Stepwise changes to an antibody Fv against YgiN

The target is the quinol monooxygenase YgiN from Chloroflexota, possibly a single domain of it: METHVIIGFKIKPDQVDKFTTHIKKIIPDTRSFEGCIDVGFYFNSDDENDLVVFESWESRAHYEKYFAWRTETGALGAIASYLDDEPSIRYLTKSDI

The starting Fv, with VH and VL each numbered sequentially, is: VH: QVQLQESGPGLVKPSETLSLTCTVSGSSLTKHFIHWVRQPPGKGLEGLGVIFSSGSAVYNSALMSRVTISKDNSKSQVSLKMSSLTAADTAVYYCARGNLLIGMEVWGQGTTVTVSS VL: DIQMTQSPSSLSASLGDRVTISCSASQGIDGLLNWYQQKPDGTVKLLIYYASKLYSGVPSRFSGSGSGTDYTLTISSLQPEDIATYYCQQSFEAKYTFGGGTKLEIK

Folding the sequences together gives this model.
Amino acid sequence: METHVIIGFKIKPDQVDKFTTHIKKIIPDTRSFEGCIDVGFYFNSDDENDLVVFESWESRAHYEKYFAWRTETGALGAIASYLDDEPSIRYLTKSDI
Amino acid sequence: QVQLQESGPGLVKPSETLSLTCTVSGSSLTKHFIHWVRQPPGKGLEGLGVIFSSGSAVYNSALMSRVTISKDNSKSQVSLKMSSLTAADTAVYYCARGNLLIGMEVWGQGTTVTVSS
Amino acid sequence: DIQMTQSPSSLSASLGDRVTISCSASQGIDGLLNWYQQKPDGTVKLLIYYASKLYSGVPSRFSGSGSGTDYTLTISSLQPEDIATYYCQQSFEAKYTFGGGTKLEIK
Repeated sequence: METHVIIGFKIKPDQVDKFTTHIKKIIPDTRSFEGCIDVGFYFNSDDENDLVVFESWESRAHYEKYFAWRTETGALGAIASYLDDEPSIRYLTKSDI
Repeated sequence: QVQLQESGPGLVKPSETLSLTCTVSGSSLTKHFIHWVRQPPGKGLEGLGVIFSSGSAVYNSALMSRVTISKDNSKSQVSLKMSSLTAADTAVYYCARGNLLIGMEVWGQGTTVTVSS
Repeated sequence: DIQMTQSPSSLSASLGDRVTISCSASQGIDGLLNWYQQKPDGTVKLLIYYASKLYSGVPSRFSGSGSGTDYTLTISSLQPEDIATYYCQQSFEAKYTFGGGTKLEIK
């Protein structure tokens, strides 16, 4: 079953360009990772430091392997250093509504 | 109020497998990290591993061949299994809840495990 | 793995003293450093996270500072209830590691 992941980042003031540069550097490996369907990036129109990432994966298990790989390569600490607050995260499945 | 409670055997024999459970009340497991940390008598805190909100786990390099952490979101439980026990594994075992920035904000009271023939 | 070196390993101070505890990482950790208090009964509490952020309910006499590899915990005026062992812990790499601890006693 496809799994969708919504991540909200609250980026430190004046760190958005650095964060974006870092994301652009690492995201090709995300898009090519086994089971990644799509990754989109959306800034909040009312808050320039608020970034939402919307990811689609073939399964929850594919995402879990990807996340484990990122933690083993140190990406969580690098991401965390740009943030003002805890990221939000939700794991979603499509509803028939 | 979020509370964590460790449970499991207090006395185990060498070469056996330790099985501990962390029961989390007052909060869902789906948004937080759960850590296992131990403290041998007279020594400092040693992280054993963490299970992330995603379900992925990462382990202490020295112990990774012997440790498994898993969770059951529906039961609000996180399990620690450690194989091939020796006397050096005698310690107080804690579980703790945290997240990316905040660290280990809520700790269990700890459970004492003695490994003895 | 990132090694965390904590100094001193033990410390004796008088009530009202300013106490400083040091923590050094084997590589830069970008401020992802936490401080914990362990009471003699084994109870562990978070004091400081993200190097300098005071956790909710922690007395304002506790503060943290530092960057790169070097971090400090400061108690501005030592109180009787501060008898404890203090640990730093890095959260930059997911193999989270603790310092060796600093046992604080009051003269």

Every structure and binding outcome here comes from prediction, and nothing has been measured.

Once the first step introduces VH N99D + VL Y50F, the predicted interaction weakens sharply. In the starting design, VH N99 in CDR-H3 rests against target E86, while VL Y50 in CDR-L2 hydrogen-bonds to target K12 and the backbone of target A80, S81 and L83. The variant has no reliable pose. An aspartate might repel that glutamate, and phenylalanine lacks tyrosine's hydroxyl, but their effects cannot be separated. The starting design remains the current lead.

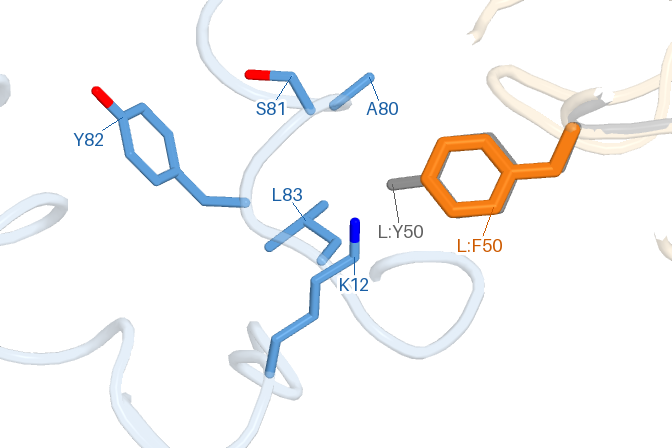
VL Y50F, laid onto the earlier pose near target K12, A80, S81 and L83, with the old side chain gray, the new one orange and the target blue. Only one of the repeated predictions is pictured each time, with dashes for its possible hydrogen bonds; the text follows the consensus of the predictions, so the two can differ.

Modelling VH S53D + VL Y50G suggests a wash. VH position 53, in CDR-H2, trades its hydrogen bond to target Y91 for glancing contacts, and VL G50 holds nothing steadily. Why these losses cost so little is unclear. Neither replacement is kept.

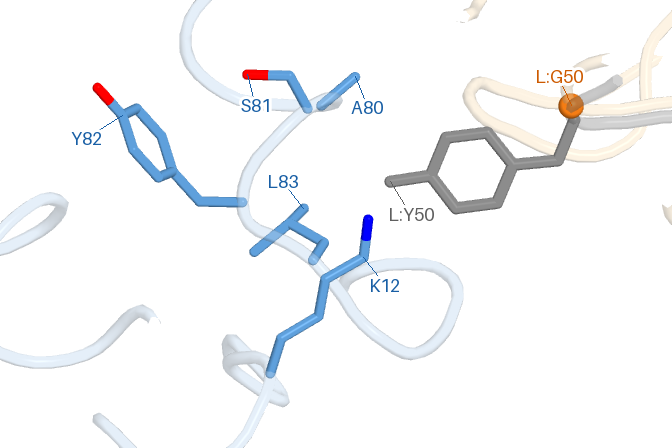
VL Y50G beside target K12, A80, S81 and L83.

The pair VH N99T + VL L32M compromises predicted affinity. VH T99 adds a hydrogen bond to target E86, but VL position 32, in CDR-L1, loses target G77 and keeps only A80. VH S53 and S54 also lose their hydrogen bonds to target Y91, so the losses may outweigh the new bond.

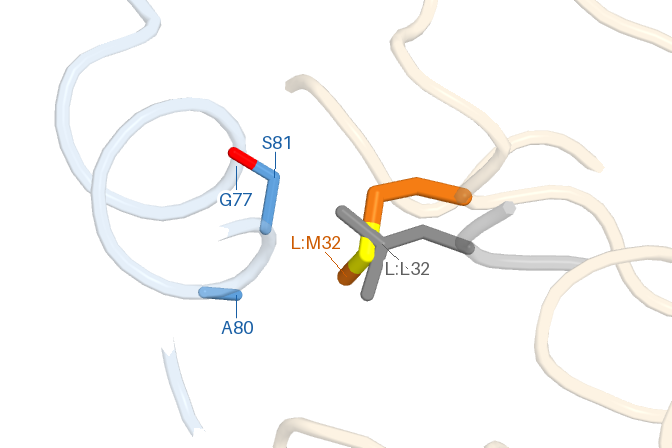
VL L32M beside target G77, A80 and S81.

Against the target, VL D30S + VL Y50F is predicted to perform on par with the current lead, which stays. VL S30 only brushes target S81, where the aspartate packed. VL F50 lies against target K12 and S81 without the old hydrogen bonds, suggesting that the hydroxyl is dispensable in this setting.

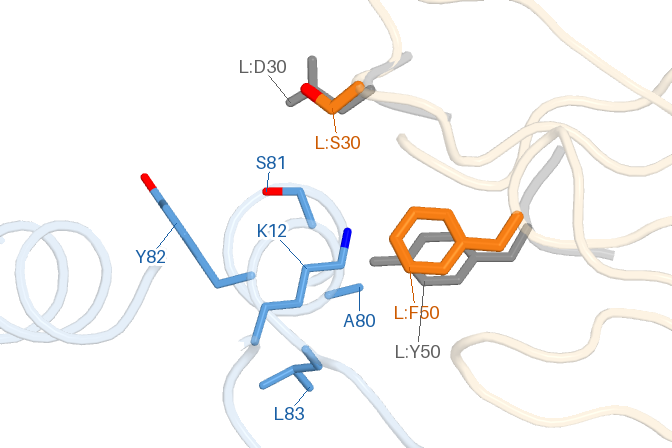
VL D30S + VL Y50F near target K12, A80, S81 and L83.

With VH S53F + VH L100R, the modelled interaction becomes much weaker, and the Fv cannot be placed with confidence. VH L100 sat against the nonpolar target residues A80 and P87, probably a poor home for a charge. Phenylalanine at VH 53 also adds bulk and cannot reproduce serine's bond to target Y91.

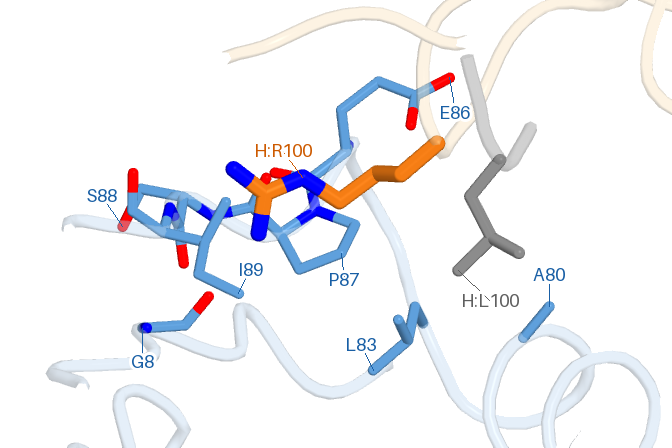
VH L100R, laid onto the earlier pose near target A80, E86, P87 and I89.

The computed verdict on VL L32I + VL Y50F is a large downgrade, with no dependable pose. Since VL Y50F was tolerated alongside VL D30S, suspicion falls on the isoleucine. It branches closer to the backbone than leucine and may fit poorly against the target helix at G77 and A80.

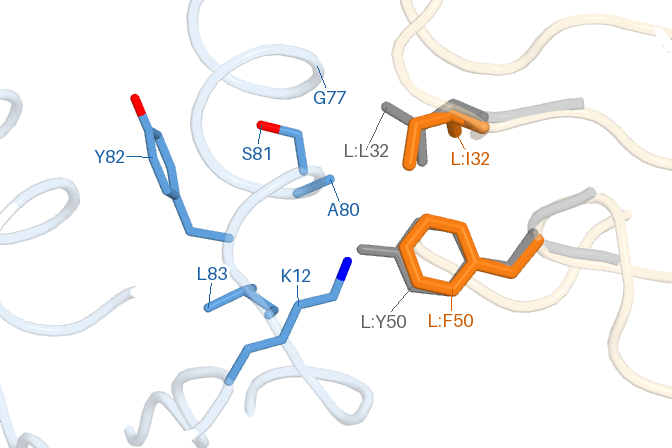
VL L32I + VL Y50F near target K12, G77, A80 and S81.

The replacements VH N99H + VH L100F severely reduce expected affinity. Two adjacent rings take the place of side chains that met target E86, A80 and P87. They might distort CDR-H3, but no trustworthy pose emerges to show it.

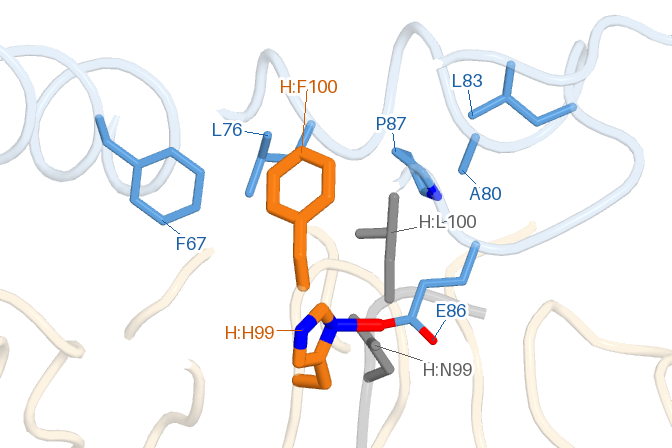
VH N99H + VH L100F near target L76, A80, E86 and P87.

The VH K31N + VH N99L variant is predicted to outperform the current lead. VH K31, in CDR-H1, had no steady contact, and the asparagine just grazes target I89. VH L99 packs on target E86 as its predecessor did, perhaps suiting the glutamate's hydrocarbon stem. The contacts change too little to explain the gain or assign credit. Both replacements carry forward into the new current lead.

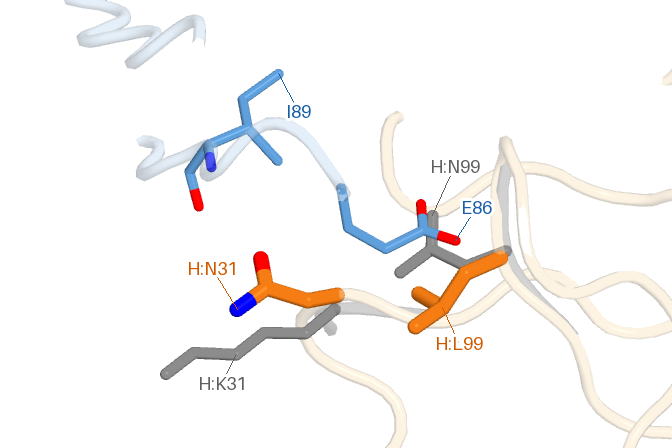
VH K31N + VH N99L beside target E86 and I89.

After VH L101A + VL Y50F, the predicted interaction weakens greatly. VH A101 retains target E86 but no longer reaches A80 or D85. The pose shifts, VL F50 moves onto target L83, D84 and D85, and CDR-H2 loses hydrogen bonds to target R60 and Y91. The leucine's bulk may help hold the Fv in register.

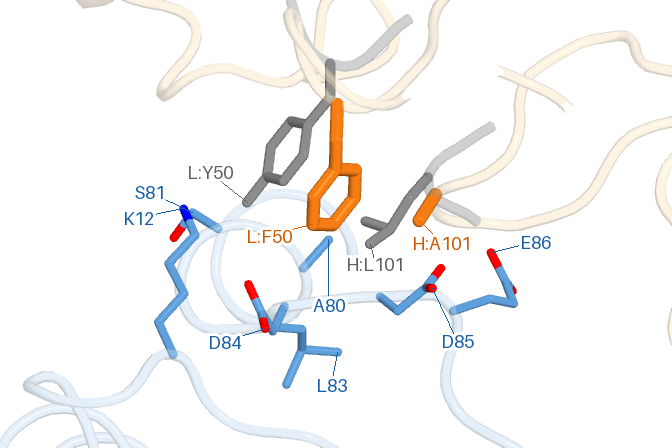
VH L101A + VL Y50F near target K12, A80, D85 and E86.

In the model, VH L100F + VL K53S looks like a major downgrade. VH F100 adds target L76 and G77 to leucine's contacts, while VL position 53, in CDR-L2, gives up a faint touch on target D84. Elsewhere some contacts form, but VH F52 leaves target L76 and VL Y50 loses its bond to target K12. Extra packing at one position evidently does not guarantee a better design.

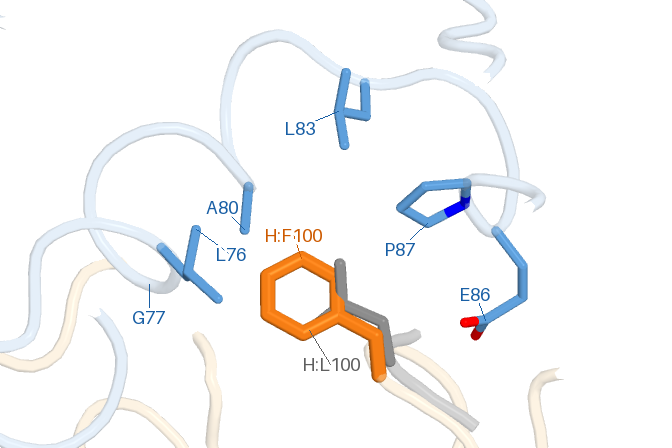
VH L100F beside target L76, G77, A80 and P87.

Combining VH S54R + VL L32M cuts predicted affinity heavily. VH S54 packed on target Y63, F67 and Y91, with backbone hydrogen bonds to target R60 and Y91. Arginine gains a salt bridge to target E64 but brings its positive charge near R60, and those bonds vanish along with others from VH S53 and S56. This site seems to suit a small residue. VL M32 again misses target G77.

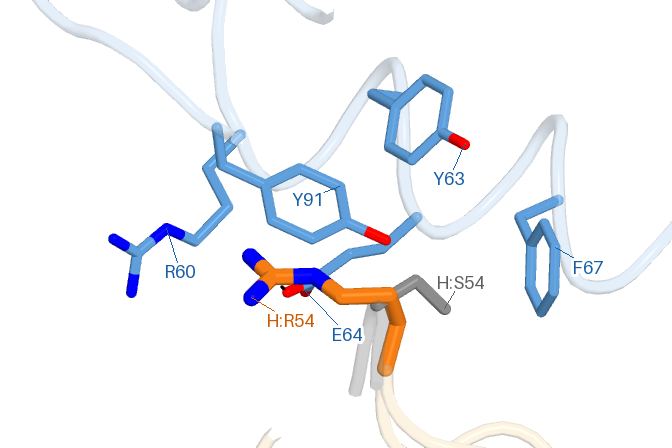
VH S54R beside target R60, Y63, E64, F67 and Y91.

The VH T30E + VL D30F variant fares far worse in prediction than the current lead and finds no convincing pose. VH T30 had no steady contact, and VL D30 lay against target S81. A large ring may not fit there, though the contacts offer little explanation.

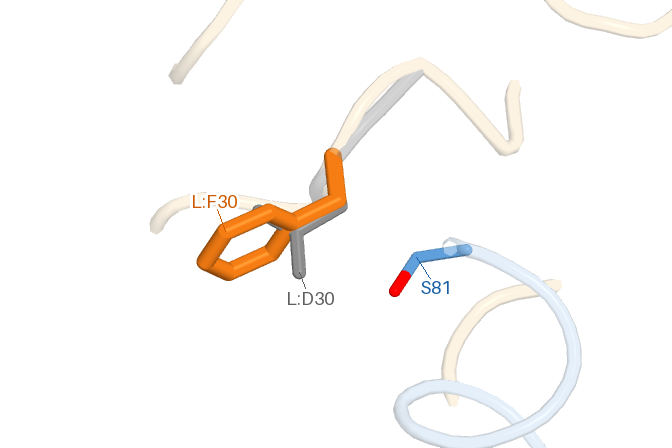
VL D30F, laid onto the earlier pose near target S81.

When VH N31D + VH L100K goes in, the computed interaction falls off steeply and the pose becomes uncertain. VH N31 only skimmed target I89. Lysine, like arginine earlier, would put a charge by the nonpolar target A80 and P87, a plausible cause, although the aspartate may contribute.

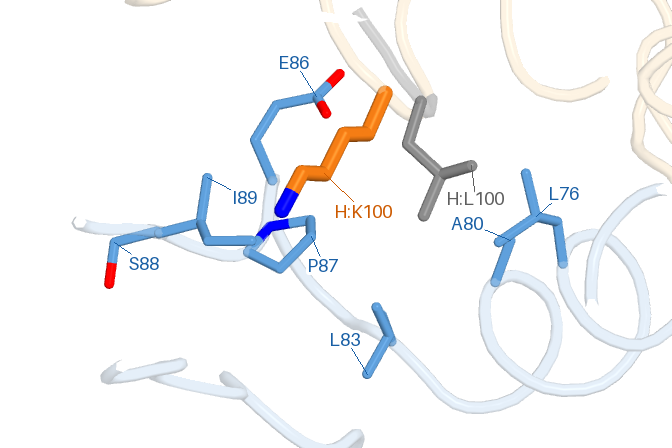
VH L100K, laid onto the earlier pose near target L76, A80, P87 and I89.

Modelled together, VH L99F + VL F92N looks like a substantial downgrade, again without a reliable pose. VL F92, in CDR-L3, packed on target G77 and shared a backbone hydrogen bond with it. Asparagine offers less surface to cover that glycine, while VH F99 may be too bulky beside target E86.

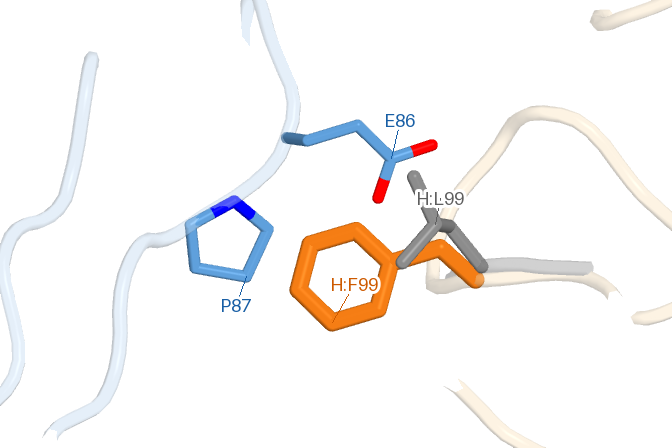
VH L99F, laid onto the earlier pose near target E86 and P87.

The pair VH F52Y + VL A94E badly compromises predicted affinity. VH F52 nestled among target F67, T71 and L76, whereas tyrosine keeps only T71, and neighboring CDR-H2 hydrogen bonds disappear. Its hydroxyl may be unwelcome in this largely nonpolar patch. VL E94, like the alanine, makes only slight contact around target T71.

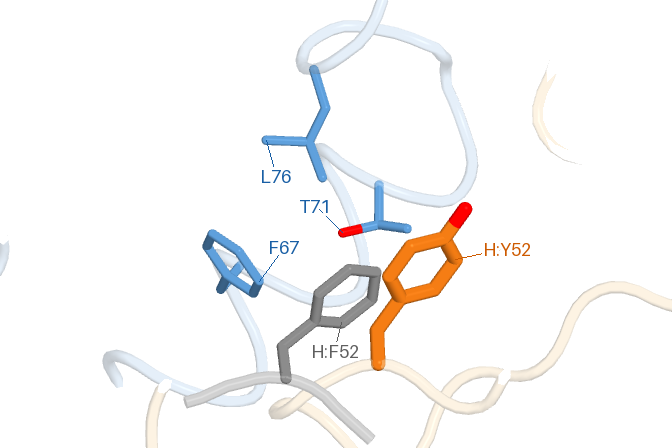
VH F52Y beside target F67, T71 and L76.

The VH S53W + VH L101F variant is expected to bind far more weakly than the current lead. No credible pose remains. Tryptophan may crowd the spot where serine bonded to target R60 and Y91, and phenylalanine may overfill leucine's place by target A80, D85 and E86.

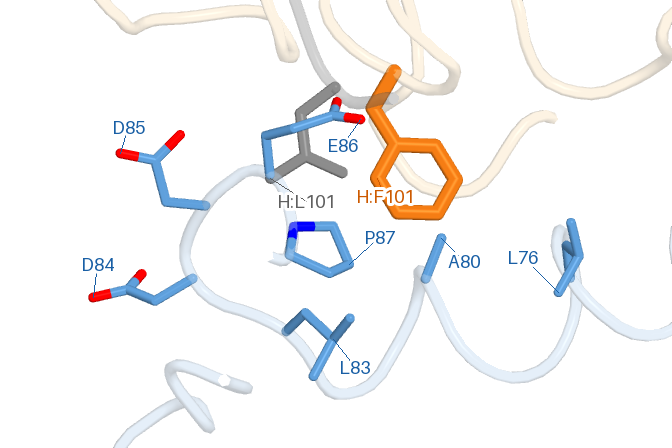
VH L101F near target A80, D85 and E86.

Once VH L99H + VH I102H is introduced, the predicted interaction weakens. Both histidines preserve the packing on target E86, and VH H102 adds a hydrogen bond beside its existing backbone one. However, VL Y50 loses its bonds to target A80 and L83. As with VH T99, an extra polar link to that glutamate comes with no net gain.

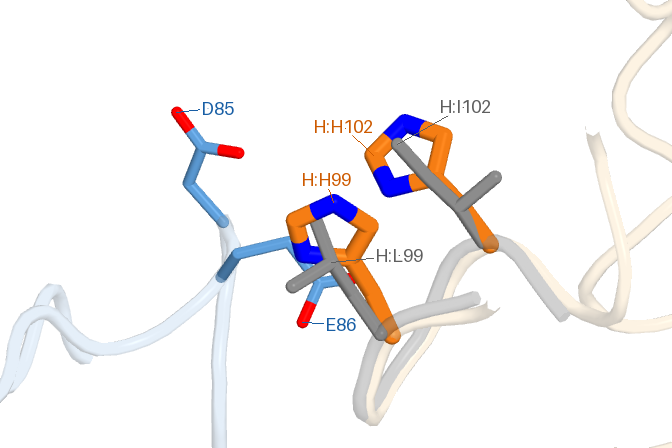
VH L99H + VH I102H beside target D85 and E86.

By computation, VH L100W + VL K53R looks like an upgrade. VH W100 keeps leucine's contacts and extends to target L76, I79 and I89, apparently filling a broad hydrophobic patch. VL R53 turns lysine's faint touch on target D84 into a salt bridge and a hydrogen bond to its backbone. VH F52 loses target L76 and VL F92 its bond to target G77. Either replacement could drive the gain, and both are kept.

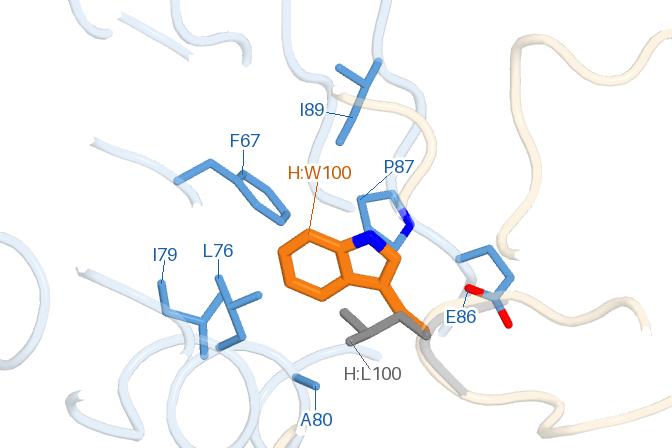
VH L100W beside target L76, I79, A80, P87 and I89.

The best design overall thus carries VH K31N + VH N99L + VH L100W + VL K53R. Its predicted binding is far better than the starting design's, with moderate confidence in the interface.

Its sequence is: VH: QVQLQESGPGLVKPSETLSLTCTVSGSSLTNHFIHWVRQPPGKGLEGLGVIFSSGSAVYNSALMSRVTISKDNSKSQVSLKMSSLTAADTAVYYCARGLWLIGMEVWGQGTTVTVSS VL: DIQMTQSPSSLSASLGDRVTISCSASQGIDGLLNWYQQKPDGTVKLLIYYASRLYSGVPSRFSGSGSGTDYTLTISSLQPEDIATYYCQQSFEAKYTFGGGTKLEIK

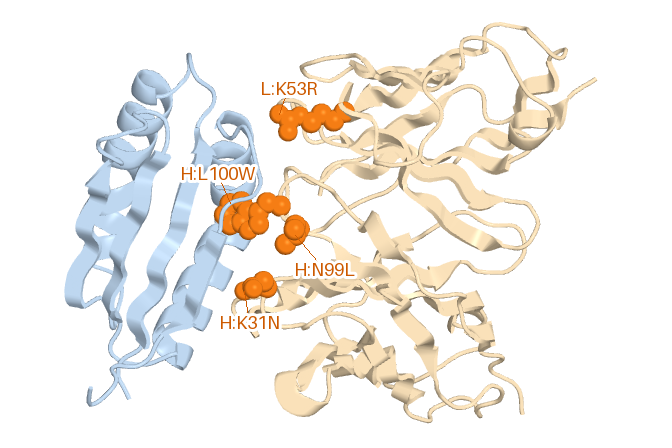
The whole final complex, with the target pale blue, the binder pale orange and the side chains that differ from the start as orange spheres.

Because every step pairs two replacements, the preferences at single positions remain inferences. The predictions favor a CDR-H3 whose backbone at VH 100 to 102 hydrogen-bonds to target E86, with leucines at VH 99 and 101 and isoleucine at VH 102. At VH 100 they favor tryptophan across the target's hydrophobic patch, together with arginine at VL 53 facing target D84. Aromatic character alone seems insufficient, since both VH F100 variants fare poorly.

In CDR-H2, the predictions favor phenylalanine at VH 52 against target F67 and T71, and small serines at VH 53, 54 and 56 that bond to target R60, Y91 and the E64 backbone. VL L32 and F92 supply nonpolar cover for the target helix around G77 and A80. VL Y50 makes several hydrogen bonds, yet its position can tolerate change.

The models argue against positive charge at VH 100, aspartate or rings at VH 99, bulk at VH 53 or 54, resizing VH L101 and reshaping VL L32. They also disfavor a new hydrogen bond or salt bridge that comes at the expense of the surrounding fit.